Side-chain substitutions in a minibinder against a Luteipulveratus DUF2505 protein

The target was a DUF2505 domain-containing protein from Luteipulveratus.

Target sequence: MKITVDWTYDAPPAEVWAMTASKDFQDRKCKEAGAASYQTSVTADGDRTVIVATREMATDGVPEQLRAVVGRTVTITETQTWGPDRGDGSREATIQVVMKGQPVGMEGRAVSRPEGSGTRIVIDGDVKARIPLFGGRVEKAVAPVIKAAASSEAAVGREWLANAG

Starting binder: EEKEEEKKKKKKKLKKKYEKAMKELQELFEEYKEYAKKKKGNGDDDDDDDEKGLAAFILLMLLLFNEYMIQMRRLQ

In silico complex, binder last:
């Protein structure tokens, strides 16, 4: 199922990129997402930048009788592959989100572009749930989760940029 | 005063969106459990795919709740 989310930052694209490509920011995203533990990396690959964030989410909130089904934690890995500045301050990325061992994930594209004196982030995702007969309805039901996560990421970024640290 | 009222409106709207989304996931989960139960009763013994389906629903509800709690905390 296709989904689009977007938001803006009051900071120029170069500053937003410096934030996005920092390990400290990627660590902050995982912490603010409620991860019990996490590892992030930001690696140059030619003219591209590869960001990998792996986070473990505790299942303590799951009722005890159901915890045997899901295990103690669930592992979520997000991979962002950013291209270079396209000459106008914009950048594009591919995004992949994988929930380990689960039939639900997302692949997509992100764009970071100038907008006035600030920056607009646009993410176009394709959510897949490989659950017989139920996949399409699950994909629709996941949309609020993805939009909430995007809203949380935007908030973390705005706080980071406001502190200009 | 104006800020407090705006926070109340945002919290109420957020709670409504969460409750709707959670209810939809819970209903789908119950339907999936009935589907898996009927499939097993017909002598189909492919439990591995059914377990992954059950786990996926449970984990999605957990992630939805997690996002709700994060957003409510940010409105404090």

All structures and binding effects described here came from a prediction model, not from laboratory tests.

The first candidate, p.Leu25Ile, left the binder predicted to bind about equally well. Leu25, in the binder's first helix, rested against target Ala141, whereas isoleucine only grazed it. Binder Leu60 picked up that alanine, which may have compensated. The starting design remained the current lead.

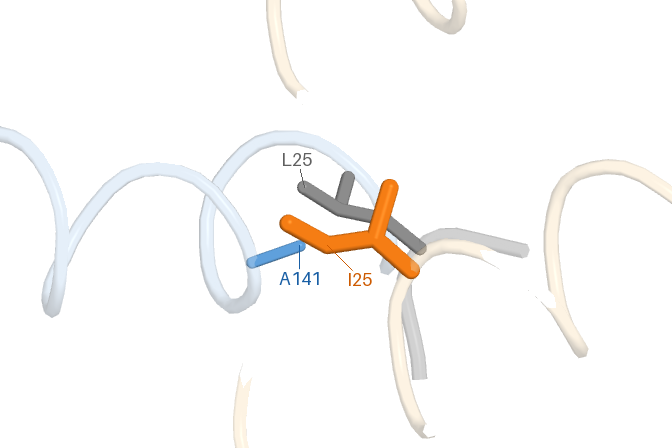
p.Leu25Ile beside target Ala141, with the old side chain gray, the new one orange and target residues blue. Throughout, dashed lines are the polar contacts of just the one model drawn; the text follows the consensus of the predictions, so the two can differ.

In the p.Gly53Asn variant, the modelled hold on the target was stronger. Gly53, in the second helix, had no steady contact, but asparagine reached target loop residue Ile131. Binder Leu28, Ala55 and Leu63 also gained hydrophobic contacts. Having a side chain to lay against the loop plausibly helped, and this became the current lead.

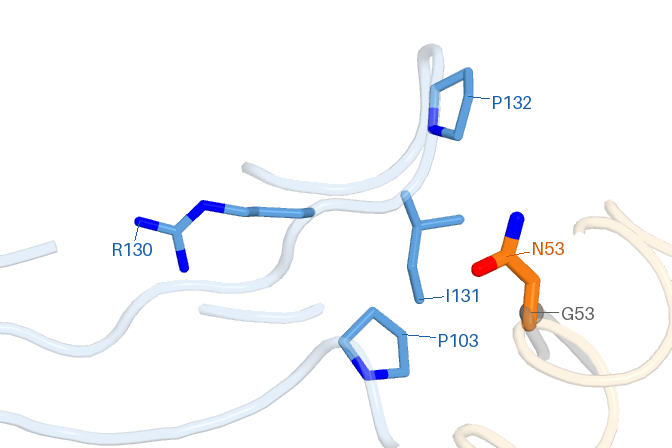
p.Gly53Asn near target Pro103, Arg130, Ile131 and Pro132.

The substitution p.Glu31Thr was predicted to destabilize the complex. Glu31, in the first helix, lay against target Phe134 and formed a salt bridge with target Arg137. Short, neutral threonine kept only the Phe134 contact, so the missing charge pair was the likely cost. Glu31 stayed.

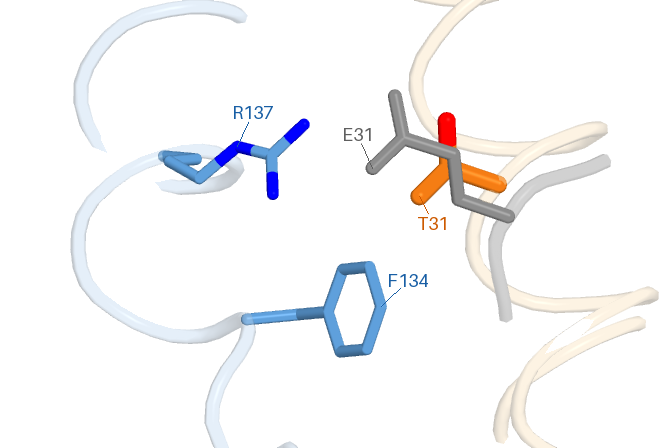
p.Glu31Thr with target Phe134 and Arg137.

With p.Arg74Phe, the computed interaction was undermined. Near the end of the second helix, Arg74 paired with target Glu32 and touched Ala155. Phenylalanine spread across target Ala155, Val156 and Glu159, while binder Arg73 took over the salt bridge. The ring was apparently a poor trade for a positive charge between two glutamates, and it was dropped.

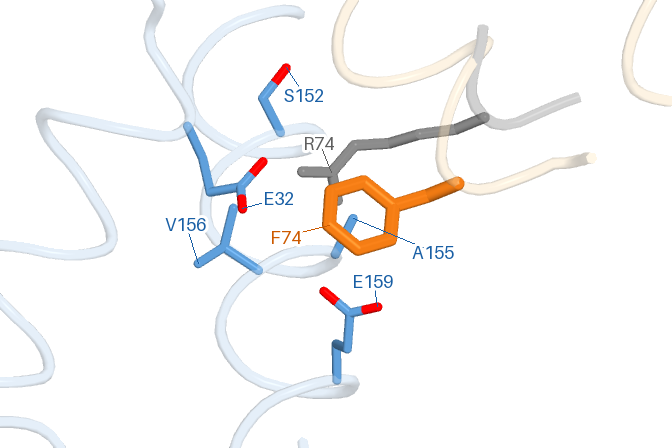
p.Arg74Phe among target Glu32, Ala155, Val156 and Glu159.

The predicted grip of p.Leu28Arg + p.Phe57Asn + p.Ile70Thr was far looser than the current lead's, and the model could not place this binder reliably. Leu28 had covered target Arg137 and Val138, Phe57 had met target Ile131, Phe134 and Val138, and Ile70 had sat on target Ala33. Making all three polar or charged probably spoiled that packing, but the blame could not be divided. None was kept.

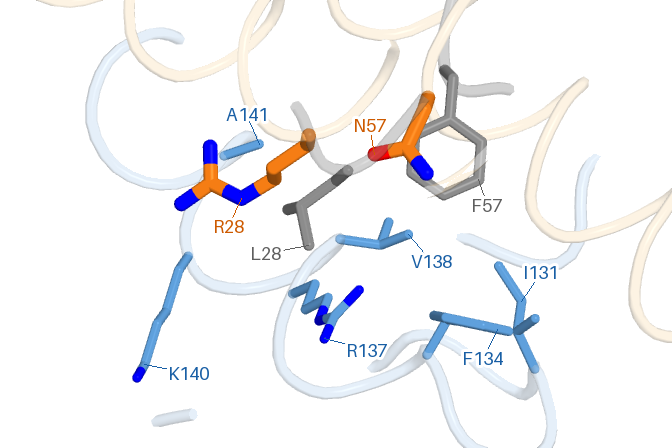
p.Leu28Arg and p.Phe57Asn near target Ile131, Phe134, Arg137 and Val138.

Against the current lead, p.Arg74Tyr was judged worse in predicted binding. Tyrosine kept the contact with target Ala155 and hydrogen-bonded to target Glu32, and binder Arg73 again supplied a salt bridge. Both aromatic rings had now fallen short, suggesting that even a hydrogen bond did not replace the charge here. Arg74 stayed.

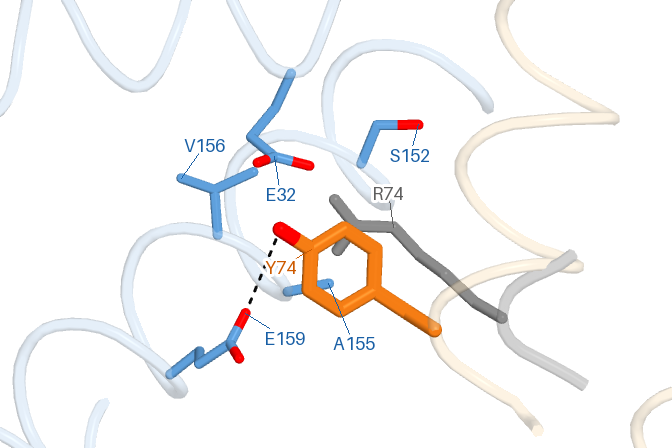
p.Arg74Tyr with target Glu32, Ala155 and Glu159.

The p.Ile58Val substitution left an equally good binder in the prediction. Ile58, in the second helix, touched target Val62, Leu66, Val69 and Val70, while the smaller valine reached only Val62 and Leu66. The other contacts seemed dispensable, but the current lead was unchanged.

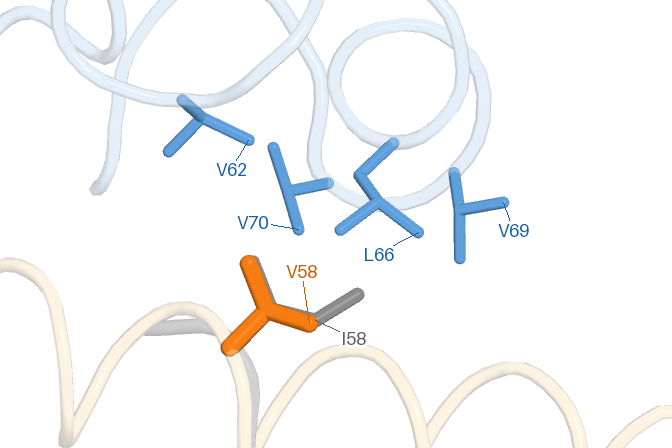
p.Ile58Val facing target Val62, Leu66, Val69 and Val70.

In the p.Ala21Asn variant, the predicted hold was stronger. Both residues rested on target Pro144 from the first helix. Binder Leu28 gained target Phe134, while Leu25 lost target Ala141 and Gln71 lost a hydrogen bond to the backbone of target Ala148. These contacts did not clearly explain the gain. The candidate became the current lead, carrying Asn21 and Asn53.

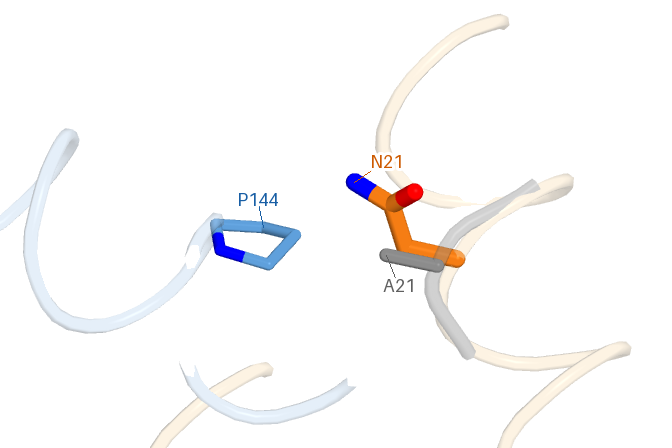
p.Ala21Asn next to target Pro144.

Introducing p.Leu54Met left the modelled complex about as stable as before. Leu54, in the second helix, only brushed target Val69, and methionine found no steady partner, so little seemed to be at stake. It was not adopted on its own.

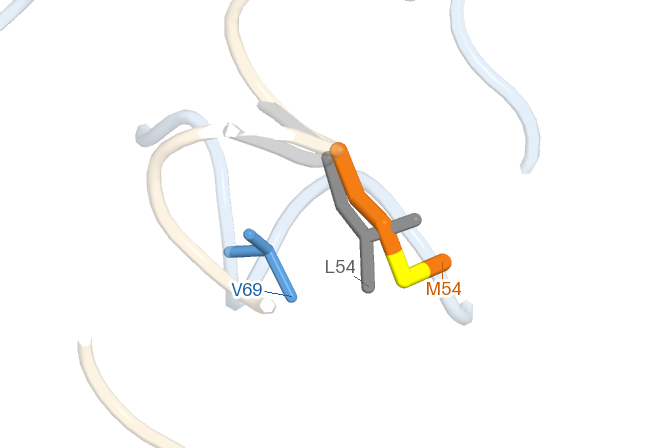
p.Leu54Met near target Val69.

With p.Leu59Trp + p.Leu62Gln + p.Glu67Arg, the predicted interaction was severely undermined, and the binder docked differently. Leu59 had nestled among target Val70, Val74, Met99 and Gln102, but tryptophan lay on Val62, Pro63 and Leu66. Gln62 lost the leucine's contacts with target Thr59 and Val62. Arg67 hydrogen-bonded to the backbone of target Ala58, whereas Glu67 had sat on target Ala148 and Ala149. Extra bulk, lost hydrophobicity or reversed charge could each have moved the second helix. All were discarded.

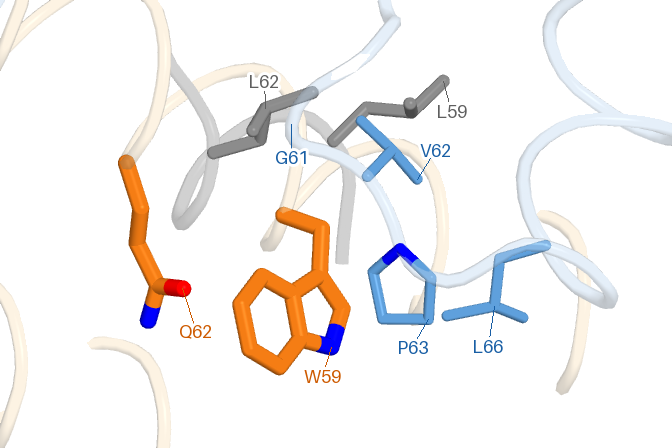
p.Leu59Trp and p.Leu62Gln near target Gly61, Val62, Pro63 and Leu66, with the old binder laid onto the new pose.

The computed grip of p.Leu59Met was no tighter or looser than before. Methionine lost target Val70 but retained Val74, Met99 and Gln102. A flexible hydrophobic chain of about leucine's size apparently suited this pocket too. The current lead kept Leu59.

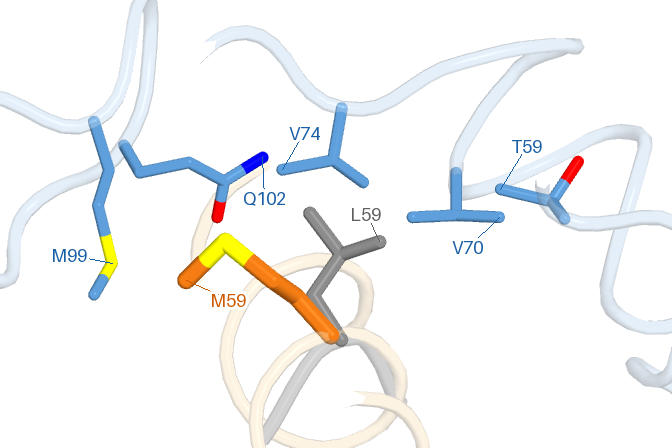
p.Leu59Met among target Val70, Val74, Met99 and Gln102.

Compared with the current lead, p.Leu28Ile + p.Leu62Lys + p.Leu63Phe was predicted to bind worse. Ile28 kept target Arg137 but lost Phe134 and Val138. Lys62 gave up target Val62 for a salt bridge and backbone hydrogen bond with target Asp60. Phe63 added target Met57 to the leucine's partners, Ile76 and Met99. Lost hydrophobic packing may have outweighed these additions, though no substitution was isolated. The set was dropped.

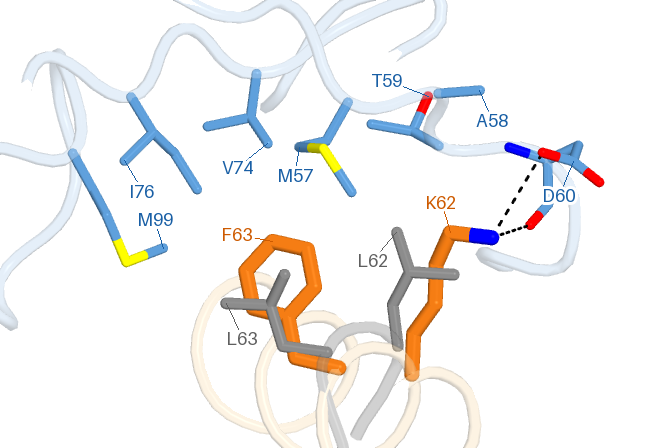
p.Leu63Phe and p.Leu62Lys with target Met57, Thr59, Asp60, Ile76 and Met99.

The combination p.Ile58Tyr + p.Leu60Ala + p.Leu62Arg left a weaker predicted binder. Tyr58 shifted toward target Gly61, Val62 and Pro63, hydrogen-bonding to the Gly61 backbone but leaving Leu66, Val69 and Val70. Ala60 hardly reached target Val142, the leucine's partner, and Arg62 merely skimmed target Ala58 and Asp60. All three gave up hydrophobic contacts, so any could have contributed. None was carried forward.

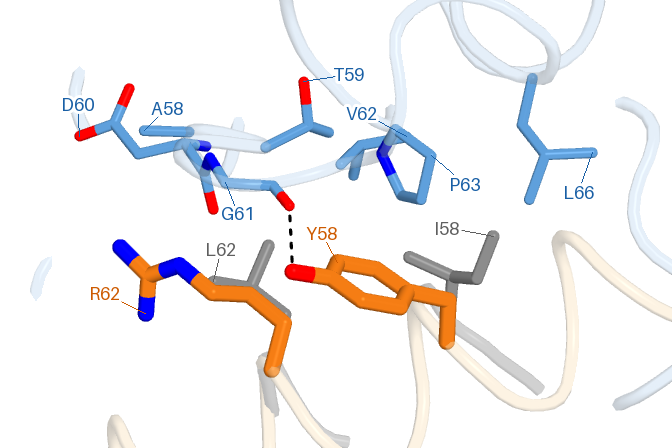
p.Ile58Tyr and p.Leu62Arg along target Ala58, Asp60, Gly61, Val62, Pro63 and Leu66.

In the p.Glu67Lys variant, the modelled hold was far weaker. Lysine still lay on target Ala148 and Ala149, but brought a positive charge close to target Arg55, and binder Asn66 lost its hydrogen bond to the backbone of target Ala33. Repulsion was the likely cause, and might also have affected the earlier candidate containing Arg67. Glu67 stayed.

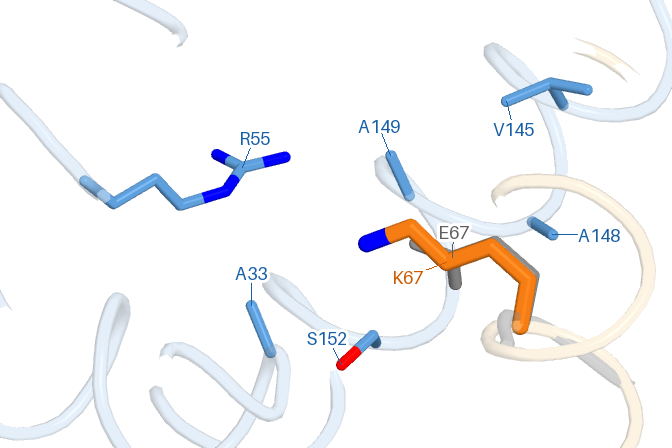
p.Glu67Lys with target Ala33, Arg55, Ala148 and Ala149.

On its own, p.Leu60Ala destabilized the predicted complex. Leucine had pressed against target Val142, while alanine scarcely reached Val142 or Val145, probably leaving a hydrophobic gap. Binder Leu25 regained target Ala141, but the candidate was still set aside. This substitution could have accounted for some of the loss in the triple containing it.

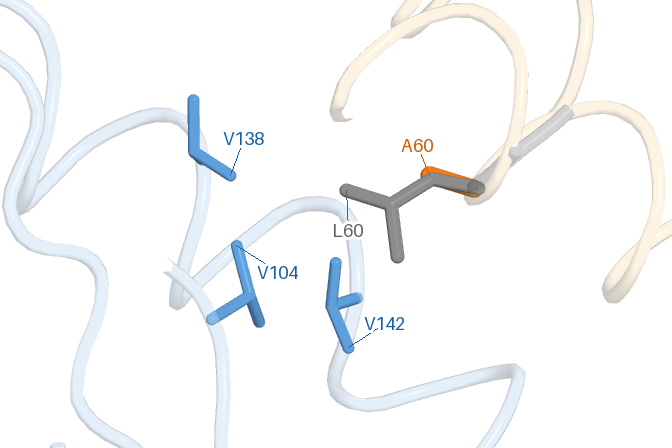
p.Leu60Ala facing target Val104, Val138 and Val142.

With p.Asn53Asp, the computed interaction was essentially undisturbed. Aspartate touched target Ile131 just as asparagine had, suggesting that the side chain's shape mattered more than its charge. The current lead kept Asn53.

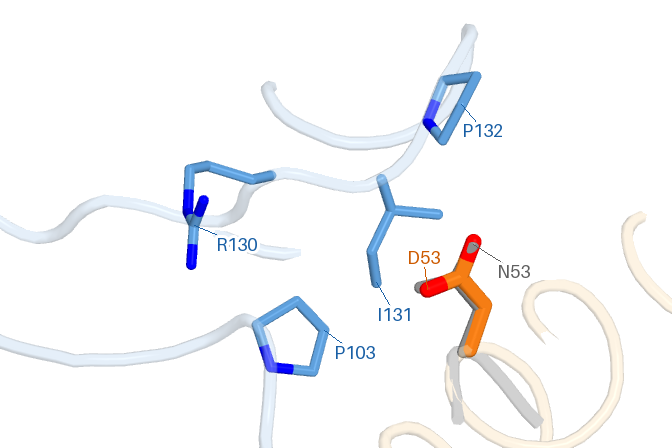
p.Asn53Asp near target Pro103, Arg130, Ile131 and Pro132.

The predicted grip of p.Leu54Met + p.Phe57Ile + p.Leu60Ile was tighter than before. Met54 again had no steady contact. Ile57 kept target Val138 but gave up the phenylalanine's contact with Phe134, and Ile60 stayed on target Val142. Elsewhere, binder Leu25 regained target Ala141 and Phe29 reached target Leu66, while Ala56 lost its backbone hydrogen bond to target Gln102, and Ala55 and Ile58 lost target Val70. Since Met54 alone had been neutral, one or both isoleucines may have seated the helices better, though the contacts did not settle this. All three were kept.

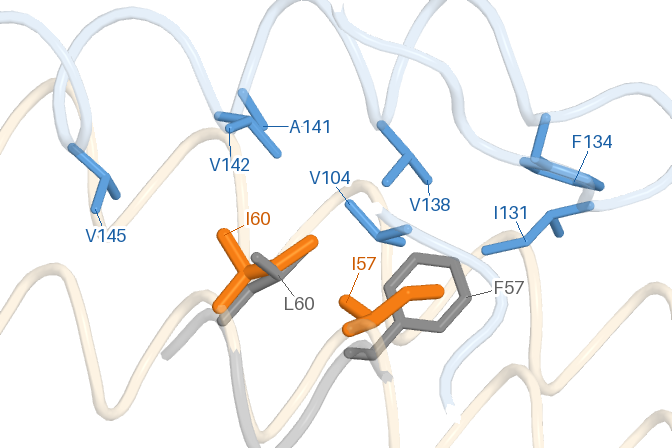
p.Leu60Ile and p.Phe57Ile against target Phe134, Val138, Ala141, Val142 and Val145.

That candidate was the best overall, with a confidently modelled interface and far better predicted binding than the start. It carried p.Ala21Asn + p.Gly53Asn + p.Leu54Met + p.Phe57Ile + p.Leu60Ile.

Final binder: EEKEEEKKKKKKKLKKKYEKNMKELQELFEEYKEYAKKKKGNGDDDDDDDEKNMAAIILIMLLLFNEYMIQMRRLQ

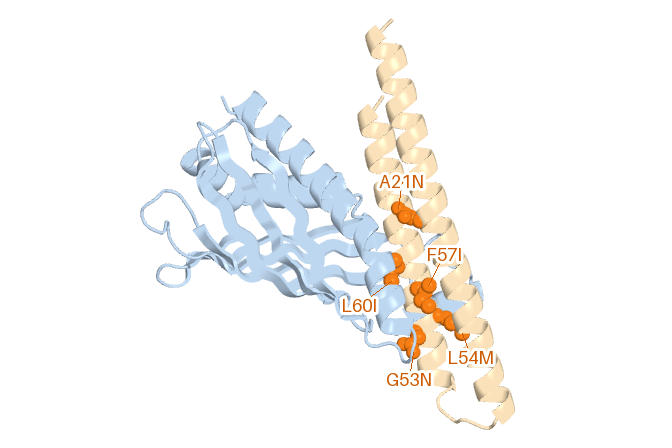
The final complex, with the target pale blue, the binder pale orange and the side chains that differ from the start as orange spheres.

For this target, the predictions favored a second helix with medium-sized hydrophobic side chains at its core. That meant isoleucine at binder positions 57 and 60 against target Val138 and Val142, isoleucine or valine at 58 against Val62 and Leu66, and leucine or methionine at 59 against Val74 and Met99. Binder Leu62, Leu63, Leu64 and Ile70 extended this surface, while Leu28, Tyr32 and Tyr35 in the first helix covered target Phe134. At the edges, the model preferred asparagine to alanine at 21, and a short polar side chain to glycine at 53, beside target Ile131. Position 54 accepted leucine or methionine.

The predictions also favored three charges around that core: binder Glu31 opposite target Arg137, binder Arg74 between target Glu32 and Glu159, and glutamate at binder position 67, where lysine came close to target Arg55. They argued most strongly against a positive charge at 67, and also against aromatic rings at 74, threonine at 31 and alanine at 60. Polar replacements at 28, 57, 62 and 70, and large rings at 58, 59 and 63, were disfavored only in combinations, so those warnings were less certain.